The target is an excisionase from Pseudomonadota.

Target sequence: MIRWLTISKFAAESGYSEKAIRRKIEDRIWAEGRIWRKAPDGRILISTEGYEEWVERGGVLKRIQPRVSKSRE

Starting antibody Fv, with heavy (H:) and light (L:) chains each numbered sequentially: VH: EVQLVESGGGLVQPGGSLRLSCAASGFTIRHNIMHWVRQATGKGLEWVSGIHIFGSTSYPDSVKGRFTISRENAKNSLYLQMNSLRAGDTAVYYCARVELAPGGGGIGMAVWGQGTTVTVSS VL: DIQMTQSPSTLSASVGDRVTITCRASQSIYNVLAWYQQKPGKAPKLLIYKASNLQSGVPSRFSGSGSGTEFTLTISSLQPDDFATYYCKQSYDGYTFGQGTKVEIK

The predicted pose of the binder on its target:
Amino acid sequence: MIRWLTISKFAAESGYSEKAIRRKIEDRIWAEGRIWRKAPDGRILISTEGYEEWVERGGVLKRIQPRVSKSRE
Amino acid sequence: EVQLVESGGGLVQPGGSLRLSCAASGFTIRHNIMHWVRQATGKGLEWVSGIHIFGSTSYPDSVKGRFTISRENAKNSLYLQMNSLRAGDTAVYYCARVELAPGGGGIGMAVWGQGTTVTVSS
Amino acid sequence: DIQMTQSPSTLSASVGDRVTITCRASQSIYNVLAWYQQKPGKAPKLLIYKASNLQSGVPSRFSGSGSGTEFTLTISSLQPDDFATYYCKQSYDGYTFGQGTKVEIK
Repeated sequence: MIRWLTISKFAAESGYSEKAIRRKIEDRIWAEGRIWRKAPDGRILISTEGYEEWVERGGVLKRIQPRVSKSRE
Repeated sequence: EVQLVESGGGLVQPGGSLRLSCAASGFTIRHNIMHWVRQATGKGLEWVSGIHIFGSTSYPDSVKGRFTISRENAKNSLYLQMNSLRAGDTAVYYCARVELAPGGGGIGMAVWGQGTTVTVSS
Repeated sequence: DIQMTQSPSTLSASVGDRVTITCRASQSIYNVLAWYQQKPGKAPKLLIYKASNLQSGVPSRFSGSGSGTEFTLTISSLQPDDFATYYCKQSYDGYTFGQGTKVEIK
């Protein structure tokens, strides 16, 4: 299940500091959309699944492409 | 000392169910990447389930919908619930922990248990 | 699904030989590949991770190379302890082992 967490909750569950999380975002180490998004109210949300994929692939994430709509974009 | 000990294997009829357990010591299962891997006699290794740091689970098509990986943090244990068992599920089942390299990307399954044997036979 | 194909399936060799095992992925897995050694009745042992990095405690005669779709495990001078079955494994998308390569005494 994909969960989207605020920075504070992600820090509490992952052991990262909030500063470290913000650094990953600011330095574009974590891909927007895949690992994090900005909610309509301006809050940053972190994808648990996006983070887990990043960890598994050593920073190499596959591109987000809908399988059905690739040729119909 | 880091150790994994599987249990719960046995003889079961086709269509039956079995739950495997993997007790961890020397580390906490809670935020570790854990896998189940099986091997039929005289055959190769087959990954059958994983549970990730935040609890995301994954399965190959061969077991999806029949097998469920879970963990119980209070008992420091990993489980594999196997339902609708078939003869092709007969194997030794290992639990394993993935170690992480500096900079991410995982090291691989560096800590393995001894395995527990599941036999599916009428 | 990413398929992993090893060659050869069985290899006969003598102590002192240079042994090379190849693993091919059905699509790019970058360097997200590990090599394992397994002896009969034992759990697998991790040898190489991220295609070319030697796991702690593994003898330096083992080495790995490759990226993308083709990978090689090399044993520079085969020792009696190295007669075993070897598996590659990708973990880029799901987890898939190759079918294994058995290294036997000639």

Every structure and binding outcome here is a computational prediction, not a measurement.

## Candidate 1

In CDR-H2, H:F54 packs against the target's L5, F10, E13, T48, Y51 and E52 (target residues carry no prefix). In CDR-H3, H:G105 grazes V55 and G58. What does H:F54L/H:G105V do?

Result: The pair is expected to enhance affinity and becomes the parent, the design to beat. Leucine keeps most of the packing and adds S14 and a backbone hydrogen bond to R3. Valine packs on W54 and G58, and H:G103 gains a backbone bond to K24. Better nonpolar fit at either site could be responsible.

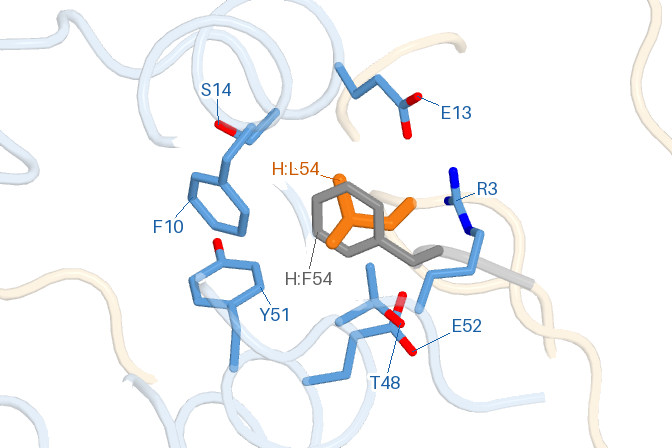
H:F54L near F10, Y51 and E52, with the old side chain gray, the new one orange and target residues blue. Dashes in these pictures mark polar contacts in a single prediction; the text follows the consensus of the predictions, so the two can differ.

## Candidate 2

H:S56 hydrogen-bonds to E52, while H:G104 only brushes Y16, W54 and V55. How does H:S56G/H:G104T fare?

Result: It ranks far lower, with no reliable binding pose. Losing the serine hydroxyl, crowding CDR-H3, or both may be to blame.

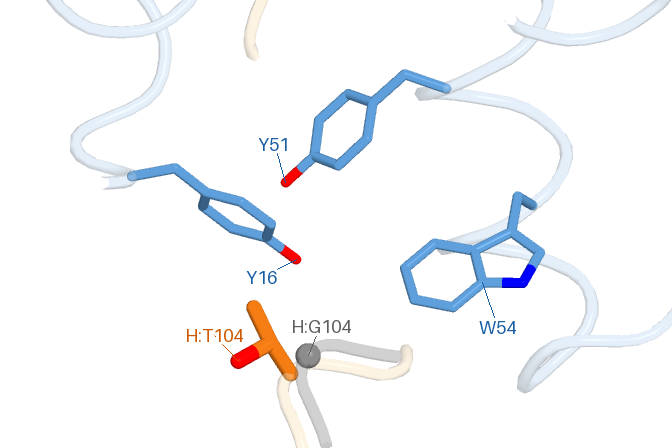
H:G104T beside Y16, Y51 and W54.

## Candidate 3

H:H52 lies against E52, V55 and E56 and hydrogen-bonds to E56. H:L54 sits among F10, T48 and Y51, and H:G106 bonds backbone to backbone with V55. What follows from enlarging all three with H:H52Y/H:L54F/H:G106V?

Result: Predicted affinity falls sharply, and the model cannot place the antibody with confidence. The starting design accommodated H:F54, so suspicion falls more on the other two mutations.

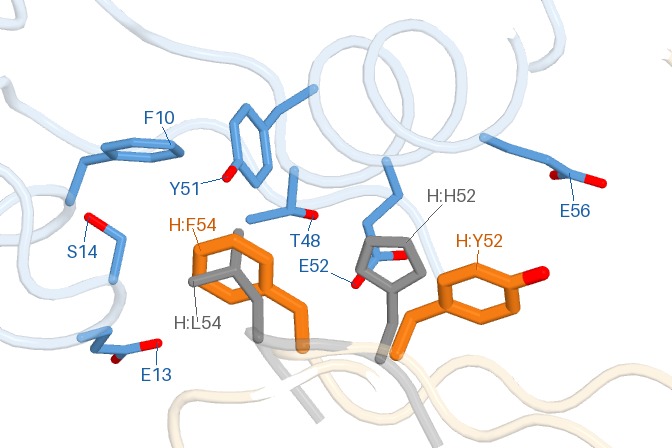
H:L54F and H:H52Y with F10, Y51, E52 and E56.

## Candidate 4

L:V32 in CDR-L1 rests against R57. What does one more carbon, L:V32L, change?

Result: The candidate ranks higher and is the new parent. Leucine keeps R57 and also reaches V60, probably burying more nonpolar surface. Elsewhere, H:I53 picks up S14 and H:V105 leaves G58.

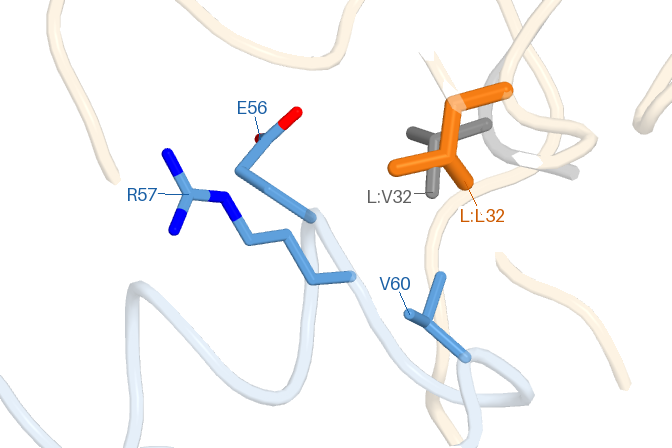
L:V32L near E56, R57 and V60.

## Candidate 5

H:H31 in CDR-H1 hydrogen-bonds to the backbone of E13 and packs on S14 and G15. H:G106 has its backbone bond to V55. Where does H:H31D/H:G106L land?

Result: Far lower, without a dependable pose. Aspartate may be repelled by E13, and leucine may be too bulky where the two backbones meet. The effects cannot be separated.

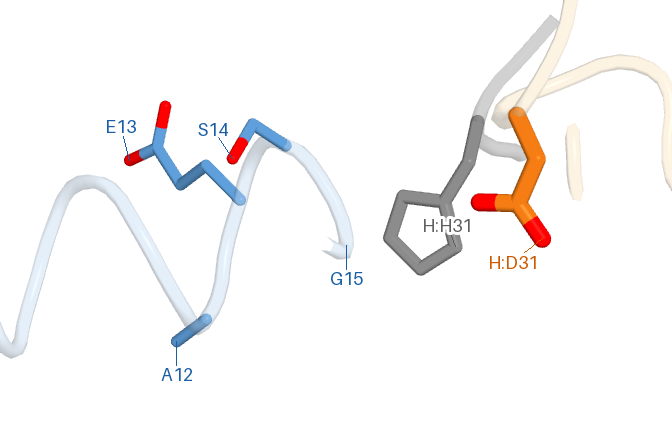
H:H31D beside A12, E13, S14 and G15.

## Candidate 6

H:G104 makes only glancing contact with Y16, W54 and V55. What happens with H:G104D alone?

Result: It is expected to reduce affinity. Aspartate forms a salt bridge with K24, hydrogen-bonds to Y16 and packs on Y16 and W54. However, H:G103 loses its bond to K24 and H:V105 loses W54. The new contacts seem to come at the cost of a loop shape that glycine permits.

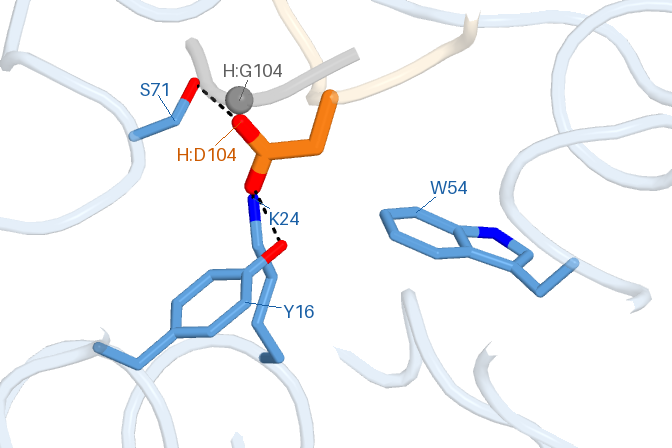
H:G104D among Y16, K24, W54 and S71.

## Candidate 7

L:Y30 in CDR-L1 lies against V60 and K62. How does L:Y30R compare?

Result: It ranks lower. The tyrosine's packing disappears, and arginine puts a positive charge close to R57. Both probably hurt, although H:V105 regains G58.

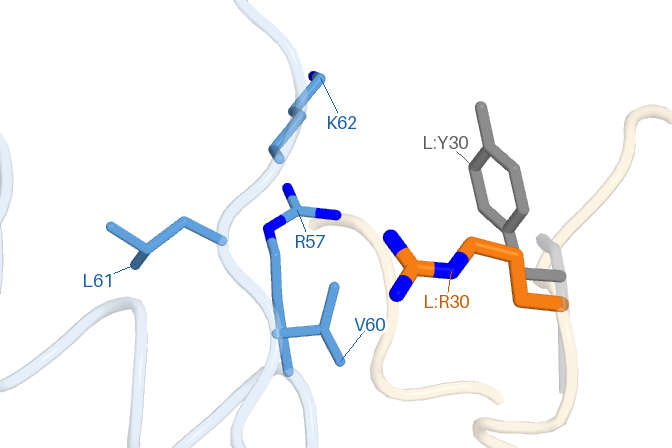
L:Y30R near R57, V60, L61 and K62.

## Candidate 8

H:H31 engages E13, S14 and G15, while H:G55 in CDR-H2 hardly meets E52. What comes of H:H31L/H:G55H?

Result: The ranking is essentially unchanged, and the parent stays. Leucine only skims E13 and S14, and H:I53 loses S14, but H:H55 makes a backbone hydrogen bond to E52. Gain and loss may cancel, or neither may matter much.

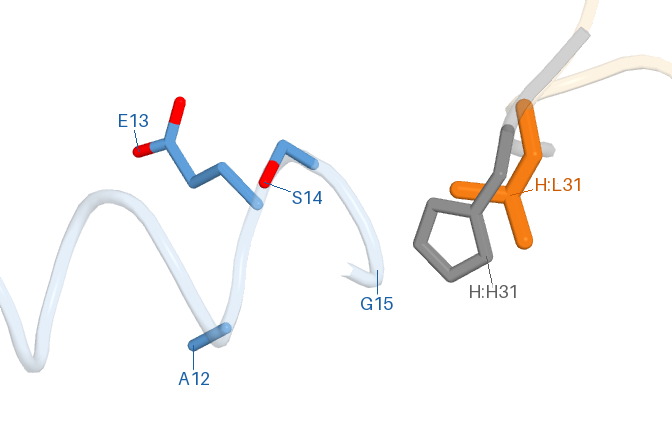
H:H31L beside A12, E13, S14 and G15.

## Candidate 9

H:G55 skirts E52, H:S56 hydrogen-bonds to it, and the backbone of H:G103 bonds to K24. What about H:G55D/H:S56Q/H:G103A?

Result: A large drop in affinity is expected, and no trustworthy pose emerges. Aspartate could repel E52, glutamine could overshoot the serine's bond, and alanine could strain CDR-H3.

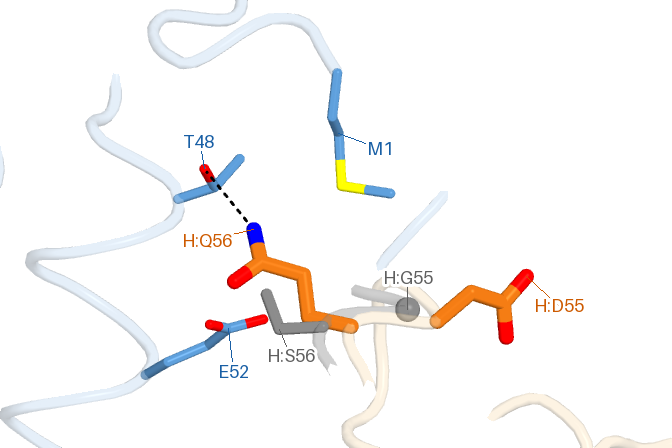
H:S56Q and H:G55D near M1, T48 and E52.

## Candidate 10

H:G106 bonds to the V55 backbone, L:N31 in CDR-L1 grazes V60, and L:Y95 in CDR-L3 hydrogen-bonds to E56. What is the effect of H:G106A/L:N31D/L:Y95R?

Result: The trio is expected to enhance affinity and takes over as parent. Alanine keeps the backbone bond and adds packing on V55. L:D31 forms a salt bridge with R63, and L:R95 forms one with E56. Matched charges and a snug methyl group plausibly help, though no mutation can be credited alone.

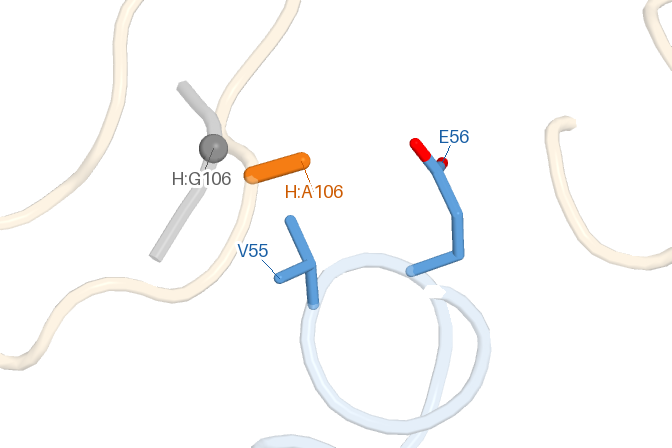
H:G106A beside V55 and E56.

## Candidate 11

H:G104 now lightly touches S71 as well as Y16, W54 and V55. How does the nonpolar H:G104I do?

Result: It ranks far lower. Isoleucine makes little contact itself, while the H:G103 bond to K24, the H:V105 packing on W54 and the L:D31 bridge to R63 all vanish. As with aspartate, a side chain here appears to disturb the loop.

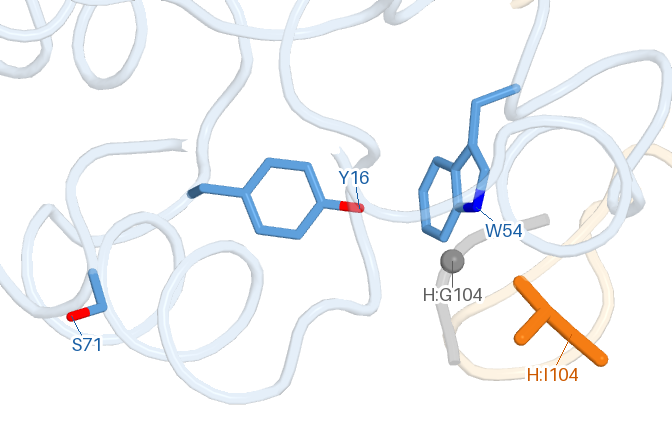
H:G104I near Y16, W54 and S71.

## Candidate 12

H:P102 in CDR-H3 shares a backbone hydrogen bond with S71. What does H:P102E change?

Result: Predicted affinity stays about level, and the parent is kept. Glutamate finds no lasting partner, and the L:D31 bridge to R63 is lost. Neither that bridge nor the S71 bond seems essential.

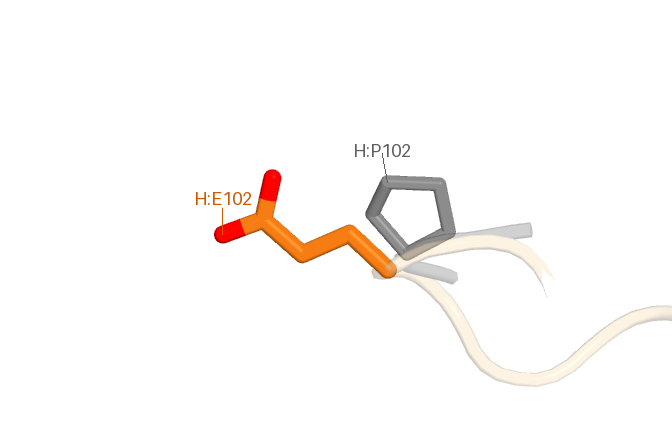
H:P102E, with no target residue close enough to draw.

## Candidate 13

H:G104 sits at the edge of two aromatic residues, Y16 and W54. What happens when H:G104F adds a ring?

Result: It is expected to reduce affinity greatly. Phenylalanine packs on Y16, K24 and W54, but H:G103 loses K24, H:I53 loses S14 and L:D31 loses R63. Acidic, aliphatic and aromatic replacements all break the H:G103 bond, suggesting that the loop depends on glycine's small size or backbone freedom.

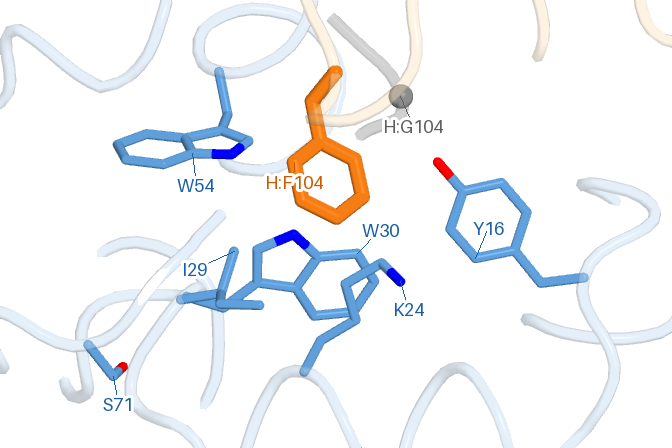
H:G104F among Y16, K24, I29, W30 and W54.

## Candidate 14

H:L54 packs on F10, E13, S14, T48, Y51 and E52, and its backbone bonds to R3 and E52. How does H:L54S rank?

Result: Far lower, with no convincing pose. Serine could in principle make the same backbone bonds, so the likely cause is the loss of a large hydrophobic side chain from this pocket.

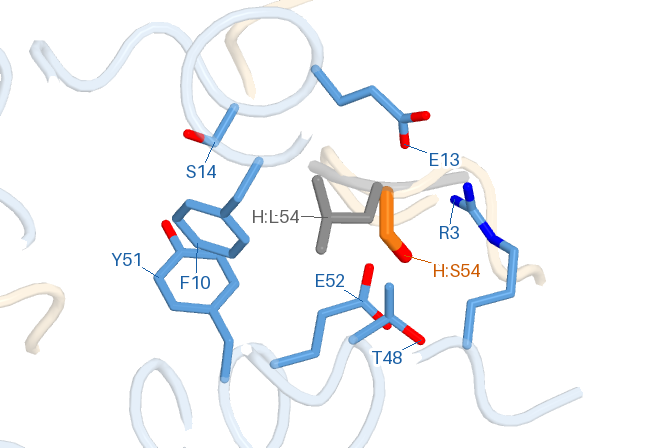
H:L54S laid onto the parent's pose, near F10, T48, Y51 and E52.

## Candidate 15

H:V105 packs against W54 and V55. What does H:V105P do to this stretch of CDR-H3?

Result: The candidate ranks lower. Proline holds W54 but gives up V55, and H:L54 loses its backbone bond to R3. The rigid ring probably fits this helix surface less well than valine.

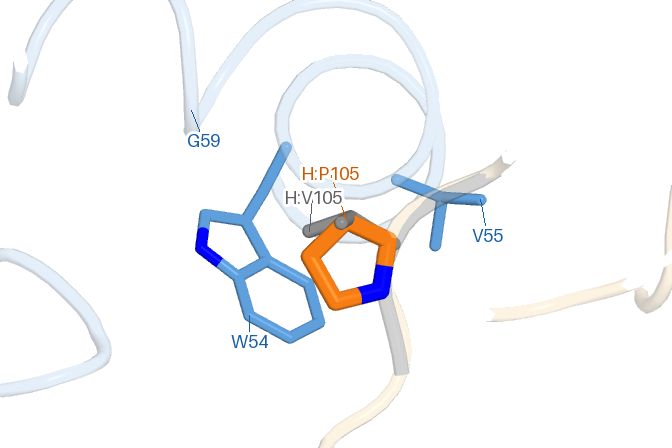
H:V105P beside W54, V55 and G59.

## Candidate 16

H:I53 in CDR-H2 contacts S14 and Y51. What is the outcome of H:I53Y?

Result: Much weaker binding is predicted, and the pose becomes uncertain. Tyrosine may be too large for the space, dislodging the loop that also carries H:L54.

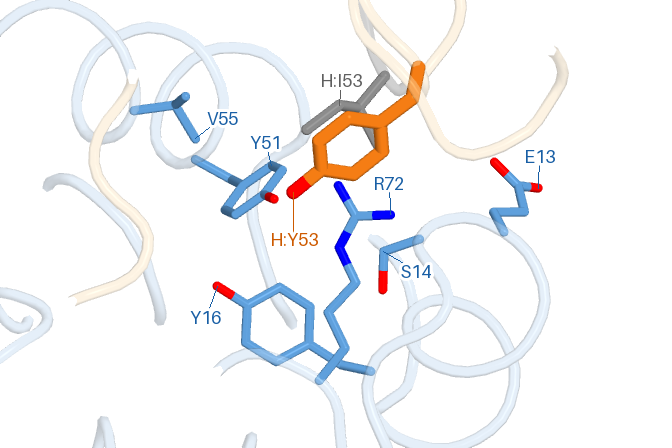
H:I53Y laid onto the parent's pose, near S14, Y16, Y51 and V55.

## Candidate 17

L:Y92 in CDR-L3 packs on R57 and bonds to it through its own backbone. How does L:Y92W compare?

Result: It ranks about the same, so the parent stands. Tryptophan keeps both interactions and reaches V60, but L:L32 loses V60 and L:D31 loses R63. The larger ring seems merely to take over a neighbor's contact.

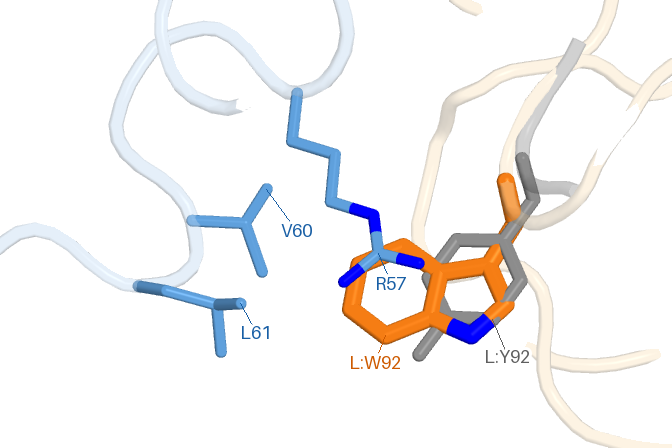
L:Y92W near R57, V60 and L61.

## What the predictions favor

Candidate 10 is the best overall. It carries H:F54L/H:G105V/H:G106A/L:N31D/L:V32L/L:Y95R, has a confidently modelled interface and ranks far higher than the start.

Final sequence: VH: EVQLVESGGGLVQPGGSLRLSCAASGFTIRHNIMHWVRQATGKGLEWVSGIHILGSTSYPDSVKGRFTISRENAKNSLYLQMNSLRAGDTAVYYCARVELAPGGVAIGMAVWGQGTTVTVSS VL: DIQMTQSPSTLSASVGDRVTITCRASQSIYDLLAWYQQKPGKAPKLLIYKASNLQSGVPSRFSGSGSGTEFTLTISSLQPDDFATYYCKQSYDGRTFGQGTKVEIK

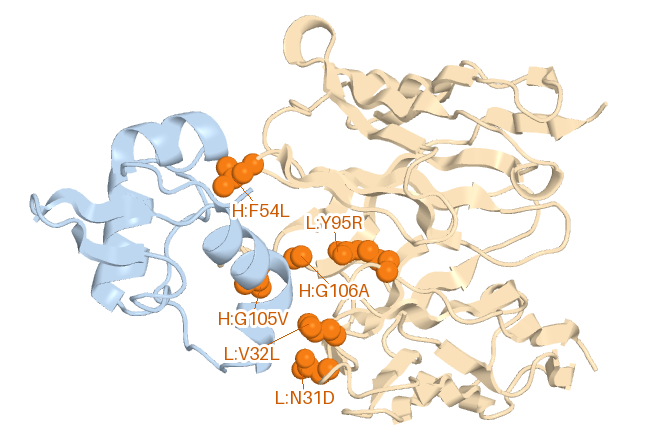
The final complex, with the target pale blue, the antibody pale orange and the mutated side chains as orange spheres.

The predictions favor a binder that covers the target's helical face from Y51 to V60. CDR-H2 needs a sizeable hydrophobic residue at H:54, preferably leucine, against F10, T48 and Y51, with isoleucine beside it at H:53. H:H52 and H:S56 bond to E56 and E52 and are best kept, though they were changed only in combinations.

In CDR-H3, the favored pattern is glycine at H:103 and H:104, valine at H:105 against W54 and V55, and a small residue such as alanine at H:106. On the light chain, it is leucine at L:32 and an aromatic ring at L:92 against R57, with tyrosine retained at L:30. Arginine at L:95 complements E56, while the acid at L:31 facing R63 looks less important.

The predictions argue against a small polar residue at H:54, tyrosine at H:53, proline at H:105, positive charge at L:30 near R57, and replacing H:G104, even with a side chain that makes more contacts.